# Mutating a minibinder against a Thiomicrorhabdus NUDIX domain-containing protein

Target, the NUDIX domain-containing protein: MGLIQFCPSCGCHGLSVEDGKHWRCQNCGFQYFHNVASAVAGILVCGNEILLTRRKFDPGKGMLDLPGGFVDYGESLEEAMARECEEEIGLTQLNWQYLFSFPNQYLYAEVLYHTQDAFFVAEMADKPQVLARDDVAEALWVPKERLDISSIAFESIKNALQKFLSVPDQRF

Starting minibinder: QRLSGLTEEERRQEVLRQMDRLRQLGEQLRAARRAGDRARARRLKREIRQALRELARDFGADGAKVAFHLHIQ

The predicted pose of the binder on its target:
């Protein structure tokens, strides 16, 4: 059951849904408007290959993903992209360029979020040593022509990779 | 799960305690990131995930979503 059971202000039962995205506590009057969460993901390119990550945990445990995550307080999208890249695969000082965005639904800690995922690209001349950290079970360089969209964990990432791969080959 | 013997007031106090814990973890995570303490940030992310799971299981998923938005993201 996804019904709200407690008020984060007073602790009482009594949050009611007013329009699917607005909650009001009947005991203390606390109001909450649920906004779409902000997230980033990065397409790292080396030659004809793209770096993918294998997910360590659900949702999509064992499926493929891109490095990325939620944006934190006080971060730009670019700052979040750099931070997530370092945290998940140990790379820094990449020149991330914004591409486009796609919506997603993401289950985190048993809670379903609606997100807007901002996608970035960076290109490297040579493959670096990458580290699988935190929520990443492994990091894989996958040739663009061998990318299996069905192995990708999330719709936003499938859409982003399909759009990215539909552009004629050009240097970034 | 461990809340079945609690009074209504005890349950209310428990949810507020869990909310305050999430607030503290969020502040600690942001401090660790500012300090460049990557090992501590990784540990705090795991603690936050576990704390959110417990809150959702004890008191409901939508309340945990609100807590995540208010204190973590």
């Amino acid at each position: 059951m996804g019904l709200i059971q407690f008020c984060p202000s007073c602790g009482c039962h009594g949050l009611s849904v007013e329009d699917g995205k607005h909650w009001r506590c009947q005991n203390c009057g606390f109001q909450y408007f649920h906004n779409v969460a902000s997230a980033v993901a990065g397409i790292l390119v080396c030659g004809n290959e793209i770096l993918l990550t294998r997910r360590k945990f659900d949702p999509g445990k064992g499926m493929l993903d891109l490095p990325g995550g939620f944006v934190d307080y006080g971060e730009s999208l670019e700052e979040a992209m750099a931070r997530e890249c370092e945290e998940e695969i140990g790379l820094t000082q990449l020149n991330w360029q914004y591409l486009f965005s796609f919506p997603n639904q993401y289950l985190y800690a048993e809670v379903l979020y609606h997100t807007q995922d901002a996608f970035f690209v960076a290109e490297m001349a040579d493959k670096p040593q990458v580290l699988a950290r935190d929520d990443v079970a492994e990091a894989l360089w996958v040739p663009k022509e061998r990318l299996d969209i069905s192995s990708i964990a999330f719709e936003s990432i499938k859409n982003a990779l399909q759009k990215f791969l539909s552009v004629p080959d050009q240097r970034f | 799960q461990r809340l079945s013997g609690l009074t209504e007031e005890e349950r209310r106090q428990e949810v507020l305690r869990q909310m305050d814990r999430l607030r503290q973890l969020g502040e600690q995570l942001r401090a660790a990131r500012r300090a460049g303490d990557r090992a501590r940030a990784r540990r705090l992310k795991r603690e936050i995930r576990q704390a959110l799971r417990e809150l959702a299981r004890d008191f409901g998923a939508d309340g945990a979503k609100v807590a995540f938005h208010l204190h973590i993201q």

All structures and outcomes below were computed, and no affinity was measured.

## Arginine 38 to lysine

With arginine 38 changed to lysine, the binder was predicted to bind about equally well. In its second helix, either residue lay against target Glu86 and formed a salt bridge with it, so the two long cations appeared interchangeable. The starting sequence remained the working design.

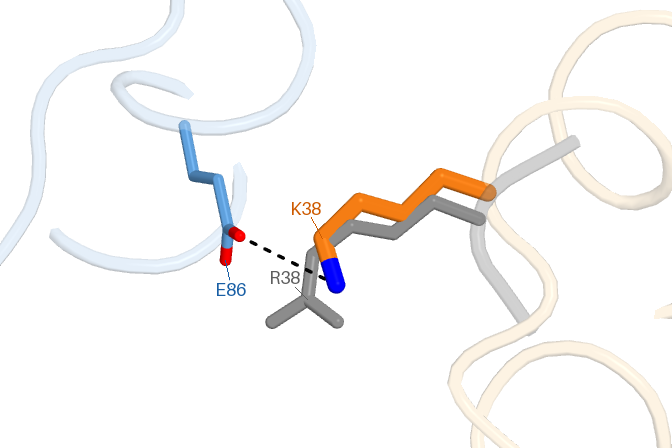
Arginine 38 to lysine beside target Glu86, with the old side chain gray, the new one orange and target residues blue. These views use one predicted model apiece and draw its polar contacts as dashes; the text counts only contacts that most of the models share.

## Lysine 45 to valine

The computed effect of changing lysine 45 to valine was negative for binding. Lys45, in helix 2, had formed salt bridges with target Glu87 and Asp134, which a short, uncharged valine cannot do. That may explain why the variant could not be placed reliably on the target. It was discarded.

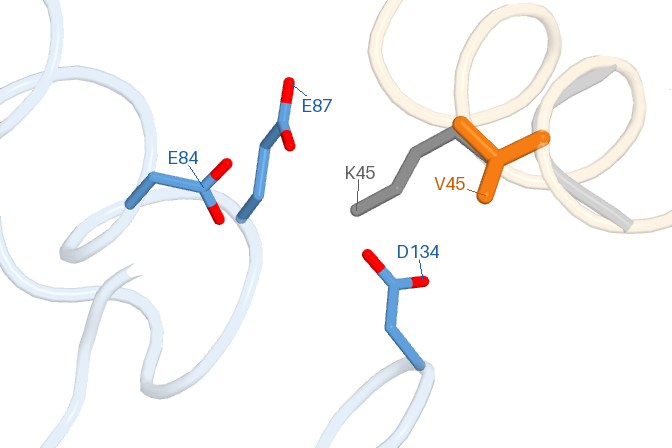
Lysine 45 to valine, laid onto the earlier design's pose, with target Glu84, Glu87 and Asp134.

## Glycine 60 to isoleucine

The glycine 60 to isoleucine mutation compromised predicted affinity and was dropped. Gly60, in the loop between helices 2 and 3, had only grazed target Phe6, and the variant had no dependable binding geometry. The turn may need glycine's small size or backbone freedom.

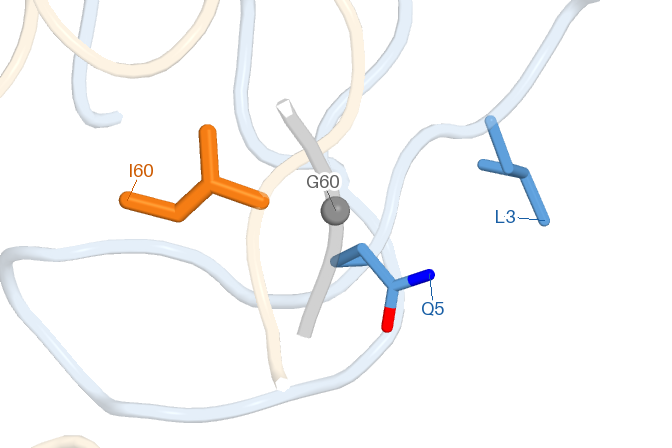
Glycine 60 to isoleucine near target Leu3 and Gln5.

## Arginine 57 to asparagine

For the arginine 57 to asparagine variant, predicted affinity stayed level. Arg57, in helix 2, had no consistent partner, and asparagine merely brushed target Glu110, suggesting a peripheral position. The working design was unchanged.

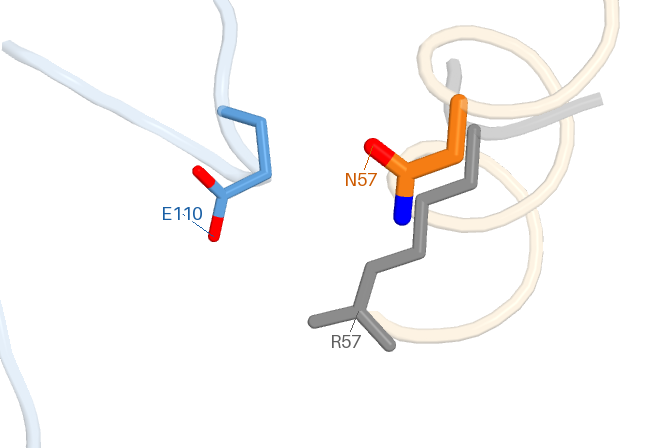
Arginine 57 to asparagine near target Glu110.

## Arginine 38 to tryptophan

In the arginine 38 to tryptophan variant, modelled recognition of the target improved. Tryptophan exchanged the salt bridge to target Glu86 for a hydrogen bond and spread across target Arg83, Glu86 and Glu87. Covering this helix with a broad ring was apparently worth more than the charge that arginine or lysine supplied. This variant became the working design.

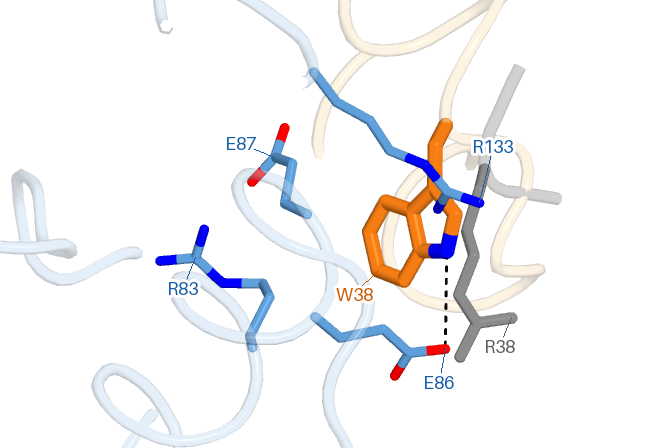
Arginine 38 to tryptophan with target Arg83, Glu86, Glu87 and Arg133.

## Glutamine 73 to histidine

Relative to the working design, glutamine 73 to histidine was expected to bind worse. At the binder's C-terminus, both residues rested on target Ala37 and Phe70 and hydrogen-bonded to the backbone of target Ser38, so the local contacts did not explain the decline. Nearby, binder His69 lost its hydrogen bond to target Tyr32. Glutamine was retained.

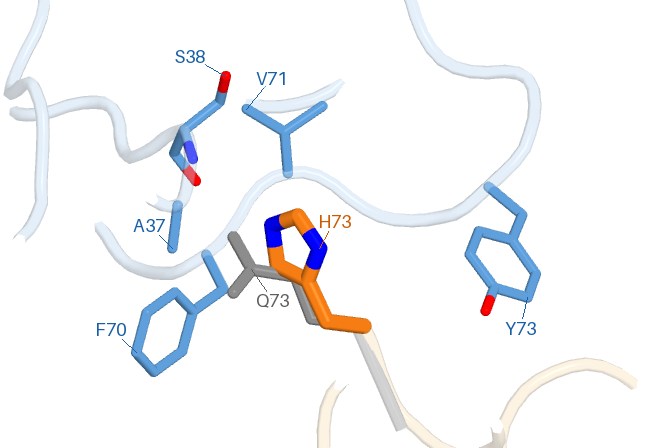
Glutamine 73 to histidine with target Ala37, Ser38, Phe70, Val71 and Tyr73.

## Tryptophan 38 to arginine and glutamine 73 to phenylalanine

With tryptophan 38 returned to arginine and glutamine 73 changed to phenylalanine, predicted binding was far worse. Arg38 regained its salt bridge to target Glu86 but gave up the ring's wider coverage. Phe73 lost the hydrogen bond to the target's Ser38 backbone, although its own backbone bonded to target Tyr73. The reversion probably contributed, but phenylalanine was not tested alone. Neither mutation was kept.

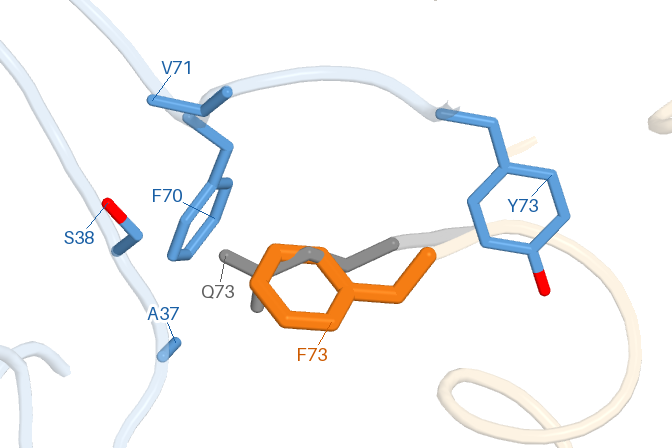
Glutamine 73 to phenylalanine with target Ala37, Ser38, Phe70, Val71 and Tyr73.

## Arginine 33 to alanine and aspartate 62 to arginine

The computed effect of arginine 33 to alanine with aspartate 62 to arginine was strongly negative, and no reliable complex emerged. Arg33, in helix 1, had formed salt bridges with target Asp72 and Glu87. Asp62, in helix 3, had touched target Gly2 and hydrogen-bonded to the backbone of target Leu3. Removing the first charge or reversing the second could have been responsible, and both mutations were discarded.

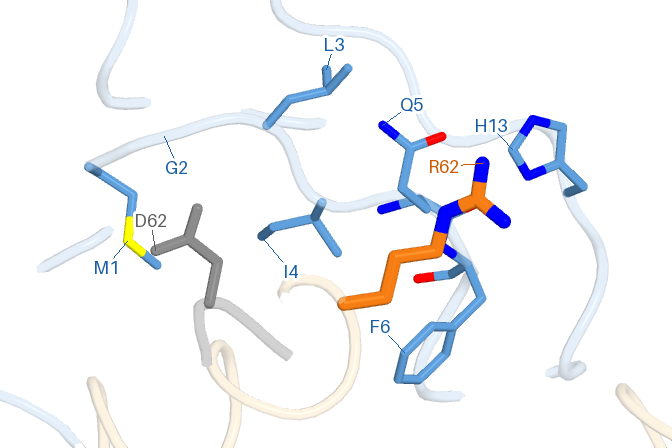
Aspartate 62 to arginine, laid onto the earlier design's pose, with target Met1 through Phe6 and His13.

## Methionine 19 to arginine and isoleucine 48 to phenylalanine

Together, methionine 19 to arginine and isoleucine 48 to phenylalanine severely compromised predicted affinity. In helix 1, Met19 had nestled against target Phe6 and Pro8, whereas arginine hydrogen-bonded to the backbone of target Pro8 and Ser9. In helix 2, Ile48 had skimmed target Tyr108, and phenylalanine found no lasting partner. The binder also shifted on the target. A charge may be ill suited to the nonpolar Phe6 patch, though the two effects could not be separated. The pair was rejected.

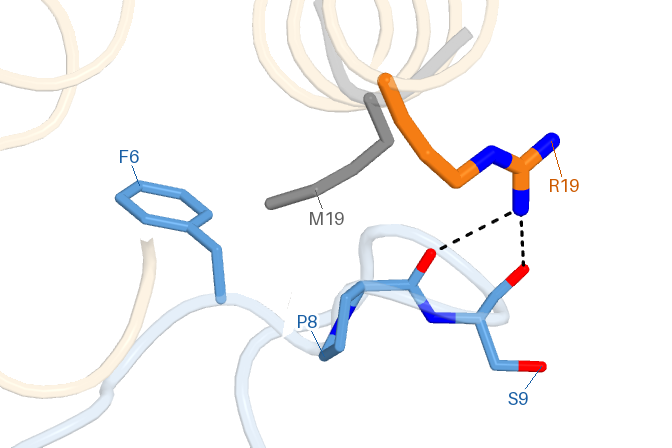
Methionine 19 to arginine with target Phe6, Pro8 and Ser9.

## Arginine 33 to lysine

For the arginine 33 to lysine variant, predicted affinity fell. Lysine kept the salt bridge to target Asp72 but lost the one to Glu87, while remaining near the like charge of target Arg83. Arginine's wider guanidinium group seemed better able to span the acids, and it was retained.

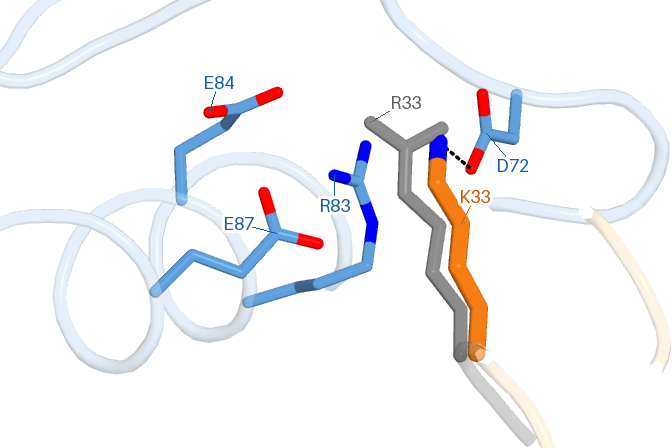
Arginine 33 to lysine with target Asp72, Arg83, Glu84 and Glu87.

## Arginine 49 to glutamate and histidine 69 to glutamine

In the variant combining arginine 49 to glutamate with histidine 69 to glutamine, modelled recognition improved. Glu49, in helix 2, stayed against target Tyr108 but lost arginine's contact with target Ala109 and salt bridge to Asp135. Gln69, in helix 3, preserved the hydrogen bond to target Tyr32 and also packed against that residue. The flexible amide may have fitted better, but neither mutation could be credited alone. Both entered the working design.

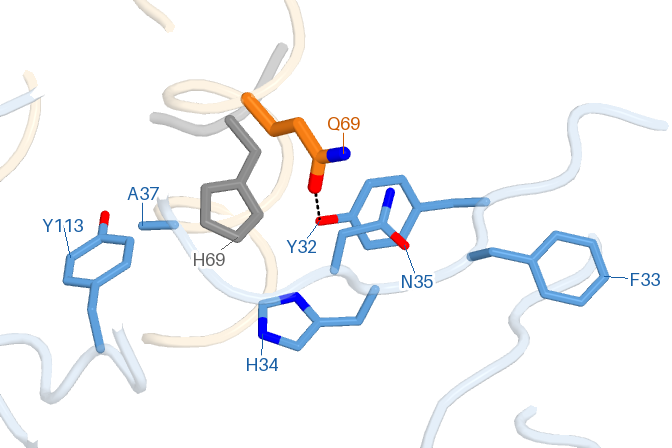
Histidine 69 to glutamine with target Tyr32, Phe33, His34, Asn35, Ala37 and Tyr113.

## Valine 66 to threonine and leucine 70 to lysine

Relative to the working design, valine 66 to threonine with leucine 70 to lysine was expected to bind much worse. Thr66 still met target Pro8 and Tyr32 but no longer Ile4. Lys70 remained on target Phe30 but lost the backbone hydrogen bond to target Tyr73. Together they probably made this face of helix 3 too polar for its largely hydrophobic partners. Neither was carried forward.

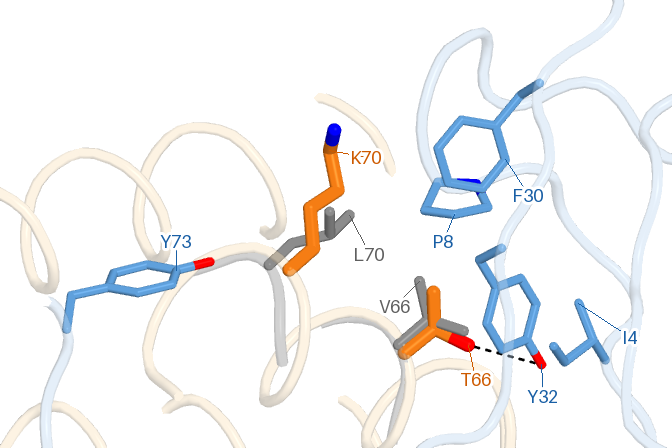
Valine 66 to threonine and leucine 70 to lysine with target Ile4, Pro8, Phe30, Tyr32 and Tyr73.

## Phenylalanine 68 to histidine

With phenylalanine 68 changed to histidine, the binder was predicted to bind far worse. Phe68, in helix 3, had sat among target Phe70, Tyr108 and Tyr113. Histidine kept both tyrosines and hydrogen-bonded to Tyr113, but lost Phe70. This aromatic cluster apparently preferred the larger nonpolar ring, so phenylalanine stayed.

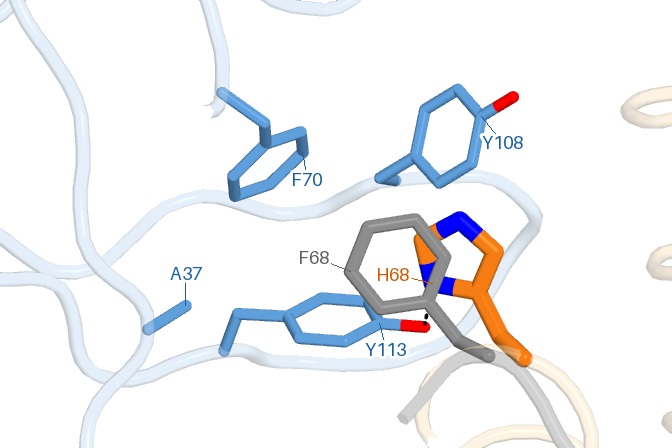
Phenylalanine 68 to histidine with target Ala37, Phe70, Tyr108 and Tyr113.

## Arginine 42 to isoleucine and alanine 64 to isoleucine

The computed effect of arginine 42 to isoleucine with alanine 64 to isoleucine was negative. Ile42, in helix 2, removed a like charge near target Arg133 and packed on Arg133 and Asp134, while Ile64 pressed against target Val111. However, binder Lys65 and Gln73 lost their hydrogen bonds to the target backbone. The added bulk may have unsettled helix 3, though neither mutation was isolated. Both were dropped.

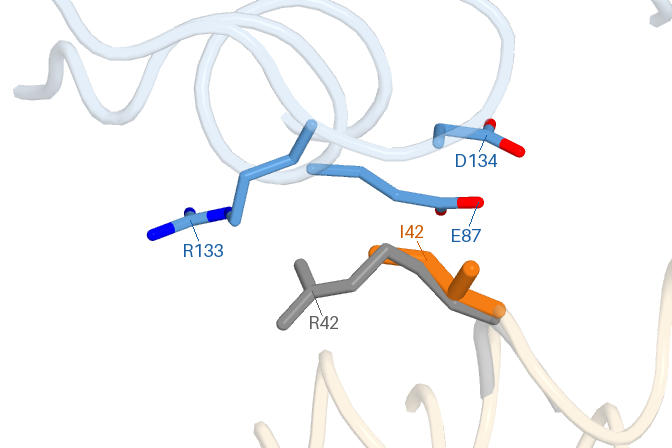
Arginine 42 to isoleucine with target Glu87, Arg133 and Asp134.

## Leucine 6 to phenylalanine

The leucine 6 to phenylalanine mutation boosted predicted affinity and joined the working design. Neither residue, in the binder's N-terminal loop, held any contact with the target. Binder Asp62 moved from target Ile4 toward Met1 and Gly2, but the contacts did not clearly explain the gain, which was presumably indirect.

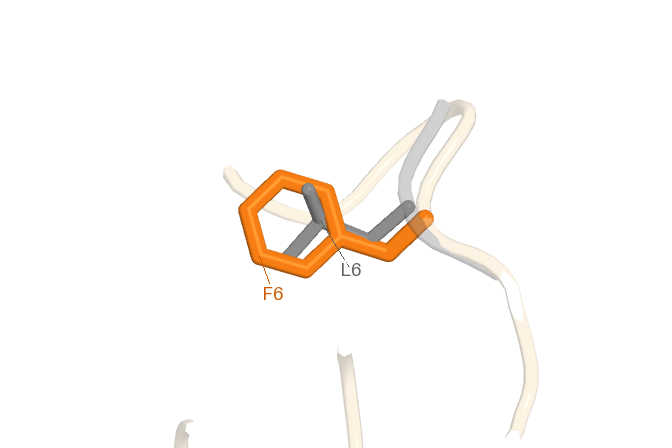
Leucine 6 to phenylalanine, with no target residue close enough to be drawn.

## Phenylalanine 68 to histidine in the updated design

When phenylalanine 68 to histidine was repeated, predicted affinity again fell steeply. Histidine once more gained a hydrogen bond to target Tyr113 and lost target Phe70, reinforcing the inference that nonpolar packing mattered more here. The working design stood.

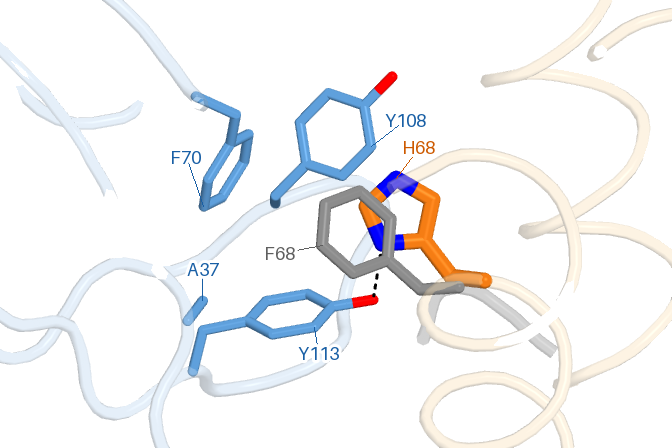
Phenylalanine 68 to histidine with target Ala37, Phe70, Tyr108 and Tyr113.

## Lysine 65 to phenylalanine and phenylalanine 68 to histidine

In the variant combining lysine 65 to phenylalanine with phenylalanine 68 to histidine, modelled recognition was far poorer. Phe65, in helix 3, kept target Val111 and Tyr113 and added Tyr32 and His34, but lost target Met1 and the hydrogen bond to the Leu112 backbone. His68 again missed target Phe70. Since His68 alone had caused a large decline, the result showed only that Phe65 did not rescue it. The variant was discarded.

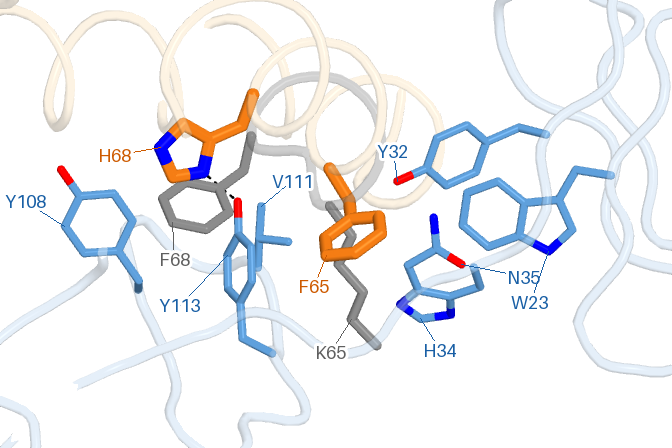
Lysine 65 to phenylalanine and phenylalanine 68 to histidine with target Trp23, Tyr32, His34, Asn35, Tyr108, Val111 and Tyr113.

## The final design

The best design carried leucine 6 to phenylalanine, arginine 38 to tryptophan, arginine 49 to glutamate and histidine 69 to glutamine. It was predicted to bind far better than the starting sequence, through a confidently modelled interface.

Final sequence: QRLSGFTEEERRQEVLRQMDRLRQLGEQLRAARRAGDWARARRLKREIEQALRELARDFGADGAKVAFQLHIQ

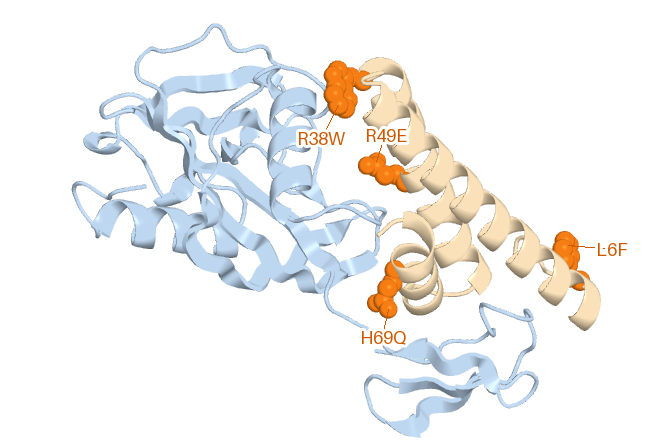
The final complex, with the target pale blue, the binder pale orange and side chains that differ from the start as orange spheres.

## What this target wants from a binder

The predictions favored phenylalanine at binder position 68, within the target's Phe70, Tyr108 and Tyr113 cluster. Nonpolar Met19, Val66 and Leu70 also appeared to suit the surface around target Phe6, Pro8 and Tyr32, although that evidence came from double mutations.

At the acidic patch formed by target Asp72, Glu84, Glu87, Asp134 and Asp135, they favored the binder's long cations Arg33 and Lys45. On the neighboring helical surface around target Glu86, tryptophan at binder position 38 outperformed a positive charge.

Glutamine was preferred at binder position 73, and at 69 in combination with Glu49. Both glutamines hydrogen-bonded to the target backbone in the final model. Away from the interface, the predictions favored phenylalanine at binder position 6, for unclear reasons.

They argued against histidine at 68, aromatic rings at 73, isoleucine in place of Gly60, replacing the cations that span several acids, and making the hydrophobic contacts more polar.